# Nanobody design against a Syncephalis pseudoplumigaleata RING-type E3 ubiquitin transferase

Target sequence: MTSSAGAADAHNQADSHKRRGNELYTAQRYEDAIREYSTAIIQNPRVIAYYTNRALCYQKLEAYAAMEQDCRRAIEIDQHSGK

Starting nanobody (numbered sequentially, not by an antibody scheme): EVQLVESGGGLVQAGDSLRLSCTASGRTSSIILAAWFRQAPGKEREFVSVIITRIGLADYADSVRGRFSISADSAKNTVYLQMNSLKPEDTAVYYCAVALGFTASTMRSPEGYAHWGQGTQVTVSS

In silico complex, binder last:
Amino acid sequence: MTSSAGAADAHNQADSHKRRGNELYTAQRYEDAIREYSTAIIQNPRVIAYYTNRALCYQKLEAYAAMEQDCRRAIEIDQHSGK
Amino acid sequence: EVQLVESGGGLVQAGDSLRLSCTASGRTSSIILAAWFRQAPGKEREFVSVIITRIGLADYADSVRGRFSISADSAKNTVYLQMNSLKPEDTAVYYCAVALGFTASTMRSPEGYAHWGQGTQVTVSS
């Protein structure tokens, strides 16, 4: 059973990858940003922002099928949140 | 900067339809999300619908799913909300909003949208 400290560490690592992805996105390094957001997703798969940030990278690359997959996942998470 | 103008509101009877329009001007090529929110008197602004403009993918609040339909016409820089089977509970000021990115934790939250229209009144009488 994972400890709360272990889960918190994984979530902190996921957010760190998101922040690095954001820096790469700002630098217009979209493929590199995708790798960071993908790593964040592996570590914490129910965070909308990771999918929507990756979707923005796919949009910049005109990879609209991949963008759609990420946006559908973000919508699914959004529909099942308490909001 | 992006400017938004809503139109199409009015007074209708329960069961009627209305189509709202939201026309964008300015730096519209950067728009990623277009959404409708509504605010009834004494209530918080609430999510109605969103469309991801480049791919046409839409989502809806449960209270309007199956009755309302959002669409976009990129050639006219316009987003539409087709509202069918209107109920008195749909009475509100309807606001168009757009986002140039995904800036909030959810696409359903008003804080994710940087640009807002002035609102258009929809009144549904019984």

All structures and outcomes here are computed predictions, and none has been measured experimentally.

Variant 1. The nanobody takes two mutations in CDR2, Ile52Phe and Leu57Val. In the starting design, Ile52 rests against target Cys71, and Leu57 against target Cys71, Arg72 and Ile75. The variant ranks higher and becomes the baseline. Phe52 spans target Thr52, Cys71 and Ile75, while Val57 meets Glu68, Arg72 and Ile75. Elsewhere, binder Arg54 gains a hydrogen bond to target Tyr64, binder Phe102 trades target Thr52 for Asn22 and Tyr25, and binder Arg108 loses target Gln79. The aromatic ring plausibly fills the space between the target's helices better, although either mutation could account for the gain.

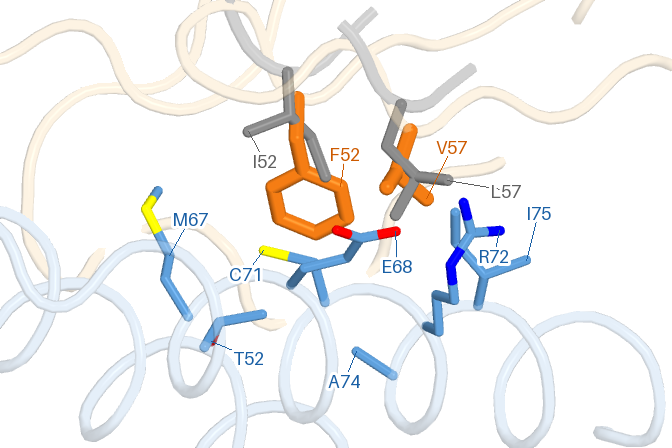
Ile52Phe and Leu57Val near target Thr52, Glu68, Cys71, Arg72 and Ile75, with old side chains in gray, new ones in orange and target residues in blue. Here and below, any dashes link polar atoms that lie close in one sampled model; the text counts only contacts that most of the models share.

Variant 2. Ala104Leu changes a CDR3 residue whose backbone forms a hydrogen bond with target Thr52. The variant scores far below the baseline, and no reliable binding mode emerges. With the backbone so close to the target, there may be no room for a leucine side chain.

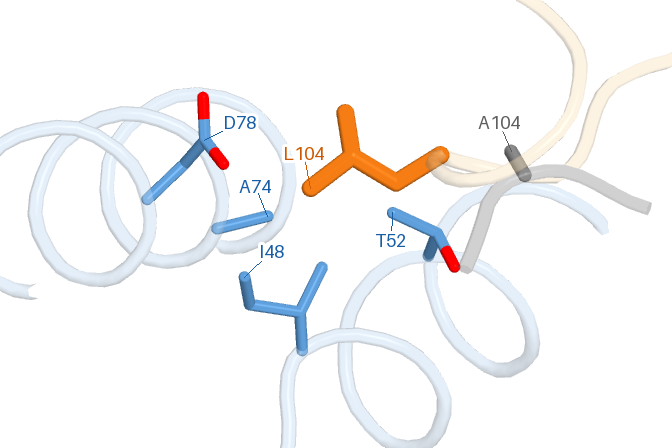
Ala104Leu with target Ile48, Thr52, Ala74 and Asp78.

Variant 3. Arg54Met in CDR2 is paired with Phe102Ser in CDR3. Arg54 lies along target Gln59 and Tyr64, donating a hydrogen bond to the latter, and Phe102 covers target Asn22, Tyr25, Asn53 and Leu56. The modelled interaction gets much weaker. Met54 retains only Gln59, and Ser102 just grazes Asn22 and Asn53. Losing a hydrogen bond and a broad aromatic contact together probably explains the drop.

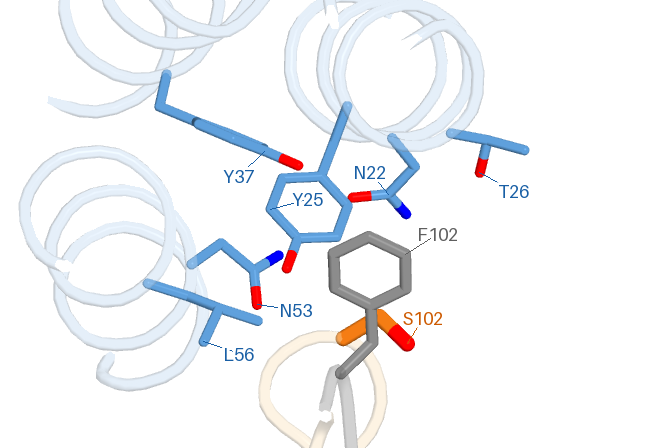
Phe102Ser with target Asn22, Tyr25, Asn53 and Leu56.

Variant 4. Phe52Ile undoes the earlier CDR2 change, and Met107Phe puts a ring into CDR3. Phe52 contacts target Thr52, Cys71 and Ile75, and Met107 contacts target Ala74, Ile75 and Asp78. The variant ranks about level with the baseline, which stays in place. The nanobody shifts, and Ile52 reaches only Cys71. Phe107 keeps the methionine's partners, adds Thr52 and makes a backbone hydrogen bond to Asp78. Binder Arg54 loses target Gln59, and binder Phe102 moves from target Asn22 and Tyr25 to Thr52. The ring gained at 107 may offset the ring lost at 52.

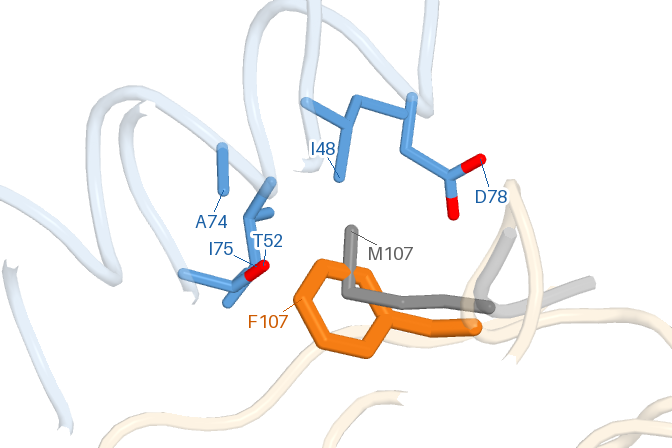
Met107Phe with target Thr52, Ala74, Ile75 and Asp78.

Variant 5. Met107His and Arg108Asn alter neighbors in CDR3. Met107 sits against target Ala74, Ile75 and Asp78, and Arg108 forms a salt bridge with that same aspartate. The pair is computed to be strongly unfavorable, and the nanobody cannot be placed with confidence. Histidine is more polar than methionine and asparagine carries no positive charge, so the variant probably gives up both hydrophobic packing and charge pairing.

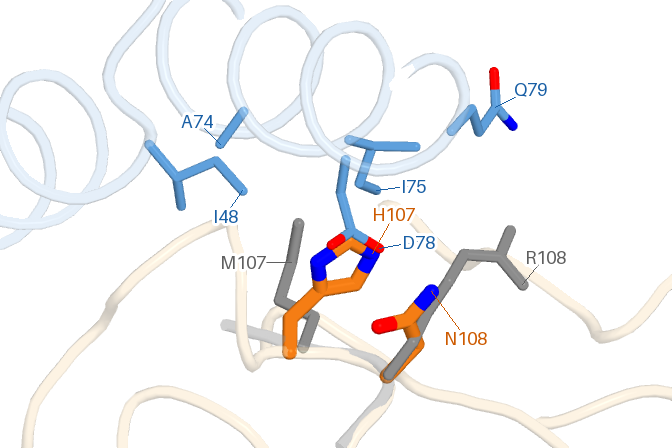
Met107His and Arg108Asn, laid onto the baseline pose, with target Ala74, Ile75 and Asp78.

Variant 6. Ile31Gln in CDR1 is combined with Phe52Ile. Ile31 only brushes target Gln59, whereas Phe52 is seated against target Thr52, Cys71 and Ile75. This variant ranks lower than the baseline. Gln31 finds no consistent partner, and Ile52 holds only Cys71. Binder Phe102 again moves to target Thr52, leaving Asn22, Tyr25 and Asn53. The likely cost is reduced packing at 52 with no new ring to compensate, though Gln31 may contribute.

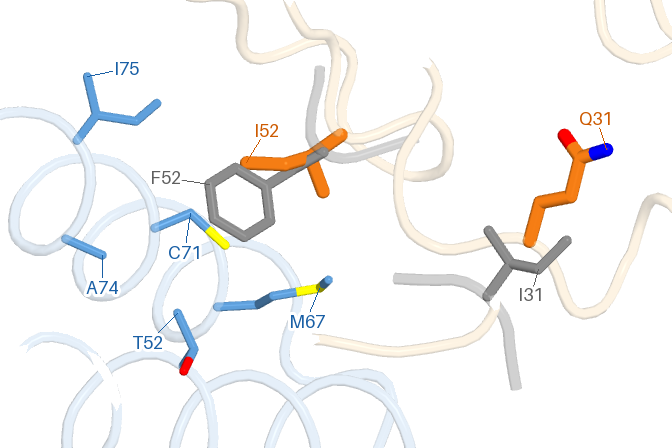
Ile31Gln and Phe52Ile with target Thr52, Cys71 and Ile75.

Variant 7. Phe52Leu and Ile55Phe move an aromatic ring along CDR2. In the baseline, Phe52 touches target Thr52, Cys71 and Ile75, and Ile55 nestles among target Tyr64, Met67, Glu68 and Cys71. The result scores well below the baseline. Leu52 loses Thr52, while Phe55 leaves Tyr64 and Glu68 for Ala55, Leu56 and Gln59, keeping Met67 and Cys71. The hydrogen bond from binder Arg54 to target Tyr64 disappears. Phenylalanine may be too large for the isoleucine's site, but the change at 52 could also be responsible.

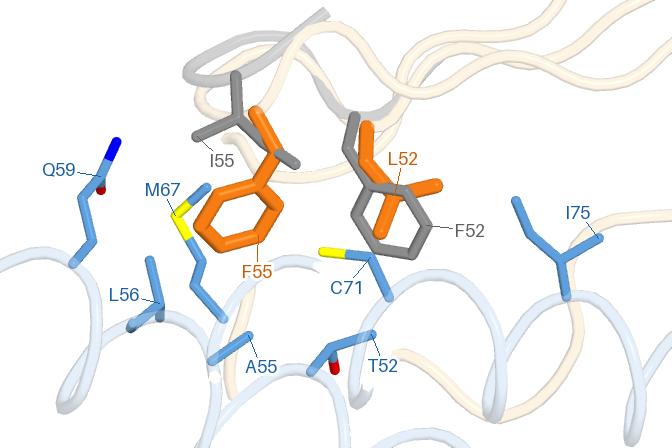
Phe52Leu and Ile55Phe, with the old binder laid onto the new pose, near target Thr52, Ala55, Leu56, Gln59, Met67 and Cys71.

Variant 8. Arg54Met is now made alone, replacing the side chain that lines target Gln59 and hydrogen-bonds to Tyr64. The modelled interaction gets weaker. Met54 makes only glancing contact with Gln59 and Met67, and it cannot donate the hydrogen bond, which likely accounts for the loss. The drop is smaller than in variant 3, suggesting that Phe102Ser carries a cost of its own.

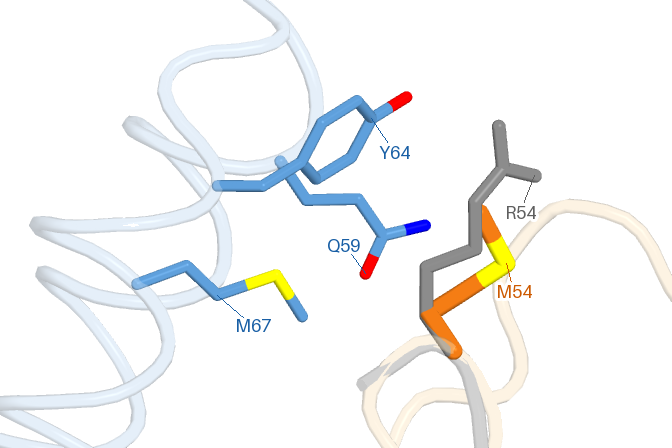
Arg54Met with target Gln59, Tyr64 and Met67.

Variant 9. Phe52Leu is paired with Ala58Phe, also in CDR2. Phe52 bridges target Thr52, Cys71 and Ile75, while Ala58 is only just in reach of Ile75. The variant ranks much lower. Leu52 keeps only Cys71, and Phe58, despite its size, still hardly meets Ile75. Binder Ile32 loses target Leu56, binder Arg54 loses target Gln59, and binder Phe102 swaps target Asn22 for Thr52. The added ring appears to bring nothing that replaces the packing lost at 52.

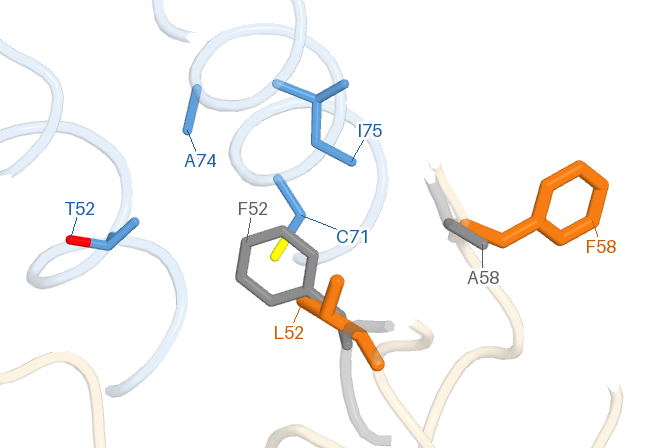
Phe52Leu and Ala58Phe with target Thr52, Cys71 and Ile75.

Variant 10. Arg54Leu puts a branched hydrophobic residue in place of the arginine that contacts target Gln59 and Tyr64. The mutation is computed to be unfavorable. Leu54 stays against Gln59 but loses both the packing and the hydrogen bond with Tyr64. As with methionine, hydrophobic bulk seems a poor substitute for a long side chain with a polar tip.

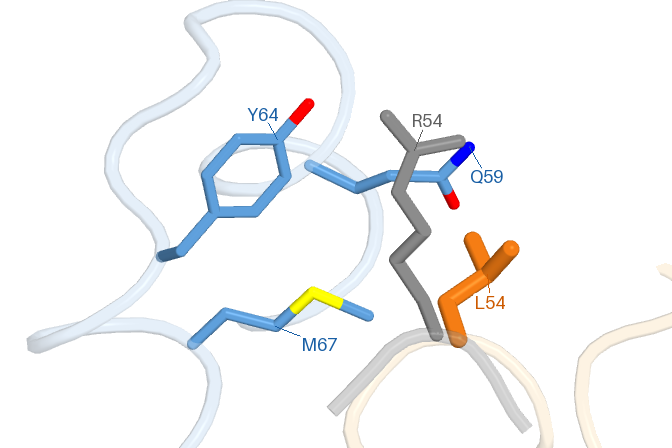
Arg54Leu with target Gln59, Tyr64 and Met67.

Variant 11. Arg54Ser and Ile55Leu change adjacent CDR2 residues. Both originals contact target Tyr64, with Arg54 also meeting Gln59, and Ile55 also meeting Met67, Glu68 and Cys71. The variant falls far below the baseline. Ser54 only skims Gln59 and Met67, and Leu55 keeps the isoleucine's partners except Tyr64. Neither position now holds the tyrosine, which may be why the loss exceeds those from changing position 54 alone.

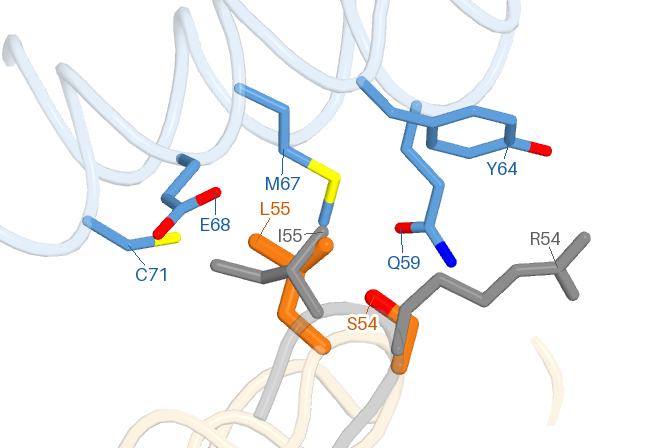
Arg54Ser and Ile55Leu with target Gln59, Tyr64, Met67, Glu68 and Cys71.

Variant 12. Ile32Leu in CDR1 accompanies Asp59Phe in CDR2. Ile32 leans on target Leu56, and Asp59 lies against target Ile75 and Gln79, hydrogen-bonding to the glutamine. The variant scores below the baseline. The nanobody docks differently, with Phe59 on target Leu56, Gln59, Met67 and Cys71 and Leu32 only grazing Ile75. The exposed ring may favor that largely hydrophobic patch over the aspartate's polar site, but the rearrangement obscures each mutation's role.

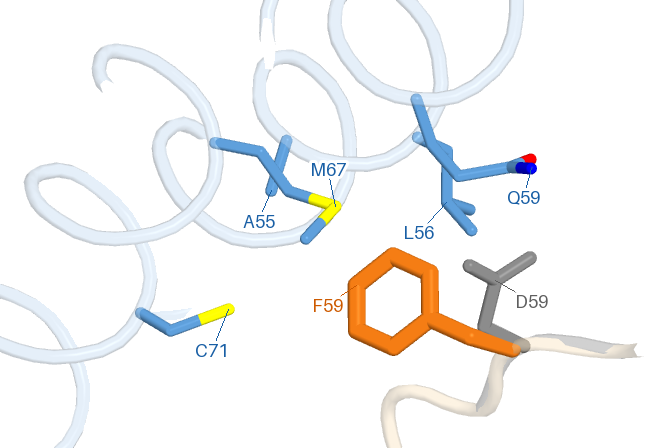
Asp59Phe, with the old binder laid onto the new pose, near target Leu56, Gln59, Met67 and Cys71.

Variant 13. Phe52Ile is joined by Thr106Phe in CDR3. Phe52 rests on target Thr52, Cys71 and Ile75, and Thr106 has a marginal contact with target Asp78. The variant ranks far lower, with no dependable model of the complex. Since Ile52 still allows docking in other designs, suspicion falls on the bulky ring beside Asp78, although it is not tested alone.

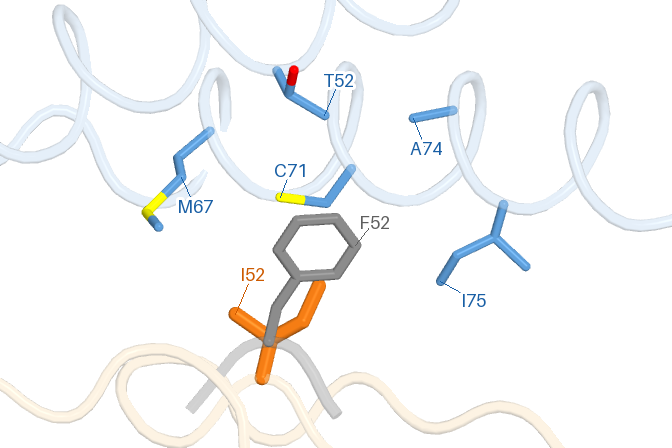
Phe52Ile with target Thr52, Cys71 and Ile75.

Variant 14. Phe52Asp and Phe102Arg replace two rings with charged side chains. Phe52 faces target Thr52, Cys71 and Ile75, and Phe102 faces target Asn22, Tyr25, Asn53 and Leu56. The combination is computed to be highly unfavorable, and the nanobody's position is uncertain. Both patches are uncharged, so the new residues would probably have to shed water without finding an opposite charge.

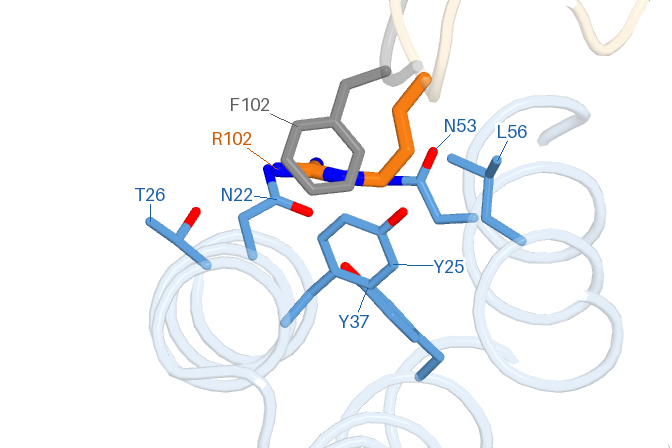
Phe102Arg, laid onto the baseline pose, with target Asn22, Tyr25, Asn53 and Leu56.

Variant 15. Thr106Ser and Met107Leu are made together in CDR3. Thr106 sits at the edge of target Asp78, and Met107 contacts target Ala74, Ile75 and Asp78. The modelled interaction gets stronger, and this variant becomes the baseline. Ser106 hydrogen-bonds to Asp78. Leu107 exchanges Ala74 for Ile48, keeps Ile75 and Asp78, and adds a backbone hydrogen bond to the aspartate. The pair seems to seat the loop better around Asp78, though their separate contributions are unknown.

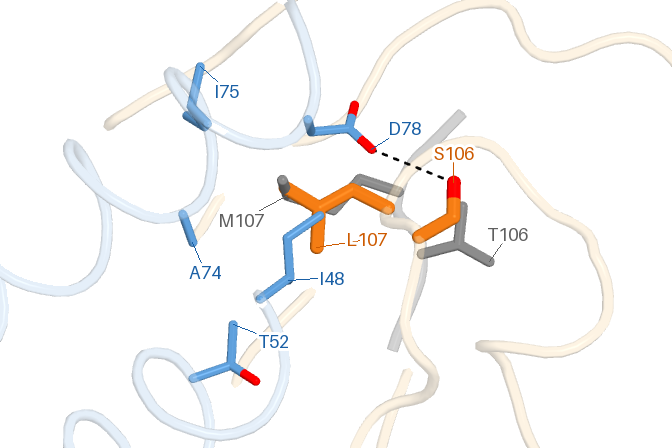
Thr106Ser and Met107Leu with target Ile48, Ala74, Ile75 and Asp78.

Variant 16. Ile55Val removes a single carbon from the CDR2 residue that sits among target Tyr64, Met67, Glu68 and Cys71. The variant scores above the baseline and replaces it. Val55 keeps all of those partners, and binder Val57 gains target Cys71. The contacts explain little, but a smaller side chain with the same branching may let the loop settle closer to the helix.

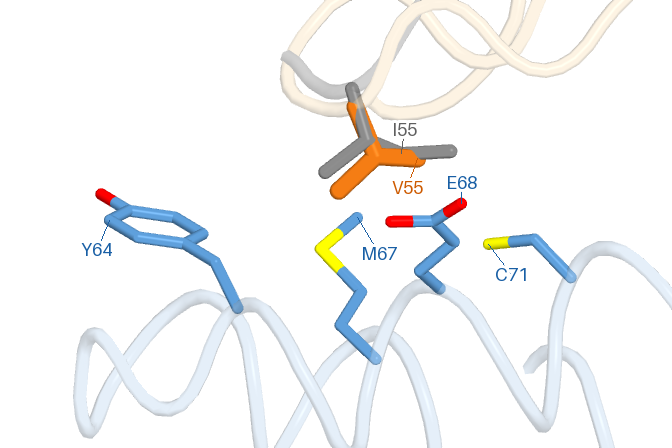
Ile55Val with target Tyr64, Met67, Glu68 and Cys71.

Variant 17. Phe52Leu is combined with Phe102Tyr. The original rings cover target Thr52, Cys71 and Ile75 from position 52, and target Asn22, Tyr25, Asn53 and Leu56 from position 102. The variant ranks far below the baseline and yields no trustworthy docked structure. Leu52 appears in other large drops, but those variants still dock, so the tyrosine hydroxyl may add a clash or an unpaired polar group.

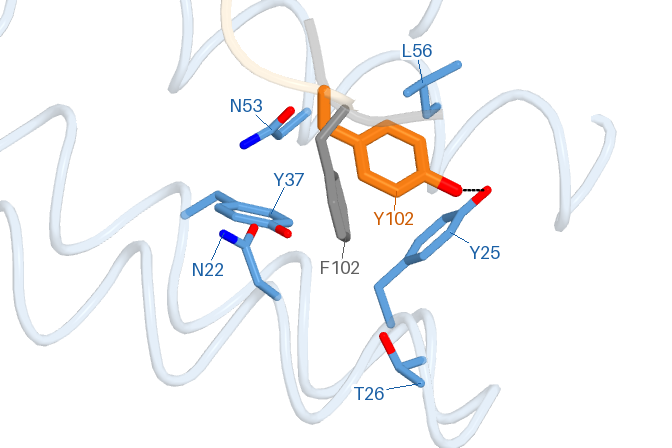
Phe102Tyr with target Asn22, Tyr25, Asn53 and Leu56.

The best design is variant 16, which carries Ile52Phe, Ile55Val, Leu57Val, Thr106Ser and Met107Leu. It ranks far higher than the starting nanobody, and its interface is predicted with confidence.

Final sequence: EVQLVESGGGLVQAGDSLRLSCTASGRTSSIILAAWFRQAPGKEREFVSVIFTRVGVADYADSVRGRFSISADSAKNTVYLQMNSLKPEDTAVYYCAVALGFTASSLRSPEGYAHWGQGTQVTVSS

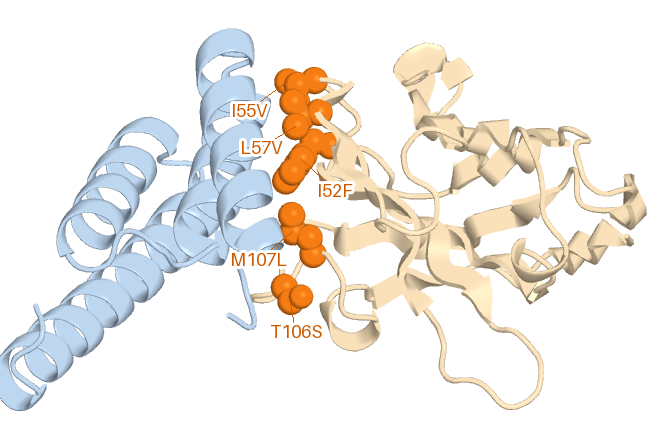
The final complex, with the target in pale blue, the nanobody in pale orange and the side chains that differ from the start as orange spheres.

On this helical surface, the predictions favor an interface carried mainly by CDR2 and CDR3. In CDR2, they favor phenylalanine at 52 across target Thr52, Cys71 and Ile75, with compact valines at 55 and 57 near target Glu68 and Cys71. Position 54 suits arginine, which can reach and hydrogen-bond to target Tyr64, and the aspartate at 59 supplies a polar partner for target Gln79. In CDR3, they favor phenylalanine at 102 against target Tyr25 and Leu56, a small residue at 104, and a hydrophobic one such as leucine at 107. Serine at 106 and arginine at 108 complement target Asp78. From CDR1, Ile32 adds hydrophobic contact with target Ala55, Leu56 and Met67.

The clearest changes to avoid, each tested alone, are leucine at 104 and a hydrophobic replacement for Arg54. Evidence from paired mutations also argues against smaller or charged residues at 52, polar or charged ones at 102, bulky rings at 55, 58, 59 or 106, and giving up the hydrophobic and positive side chains at 107 and 108.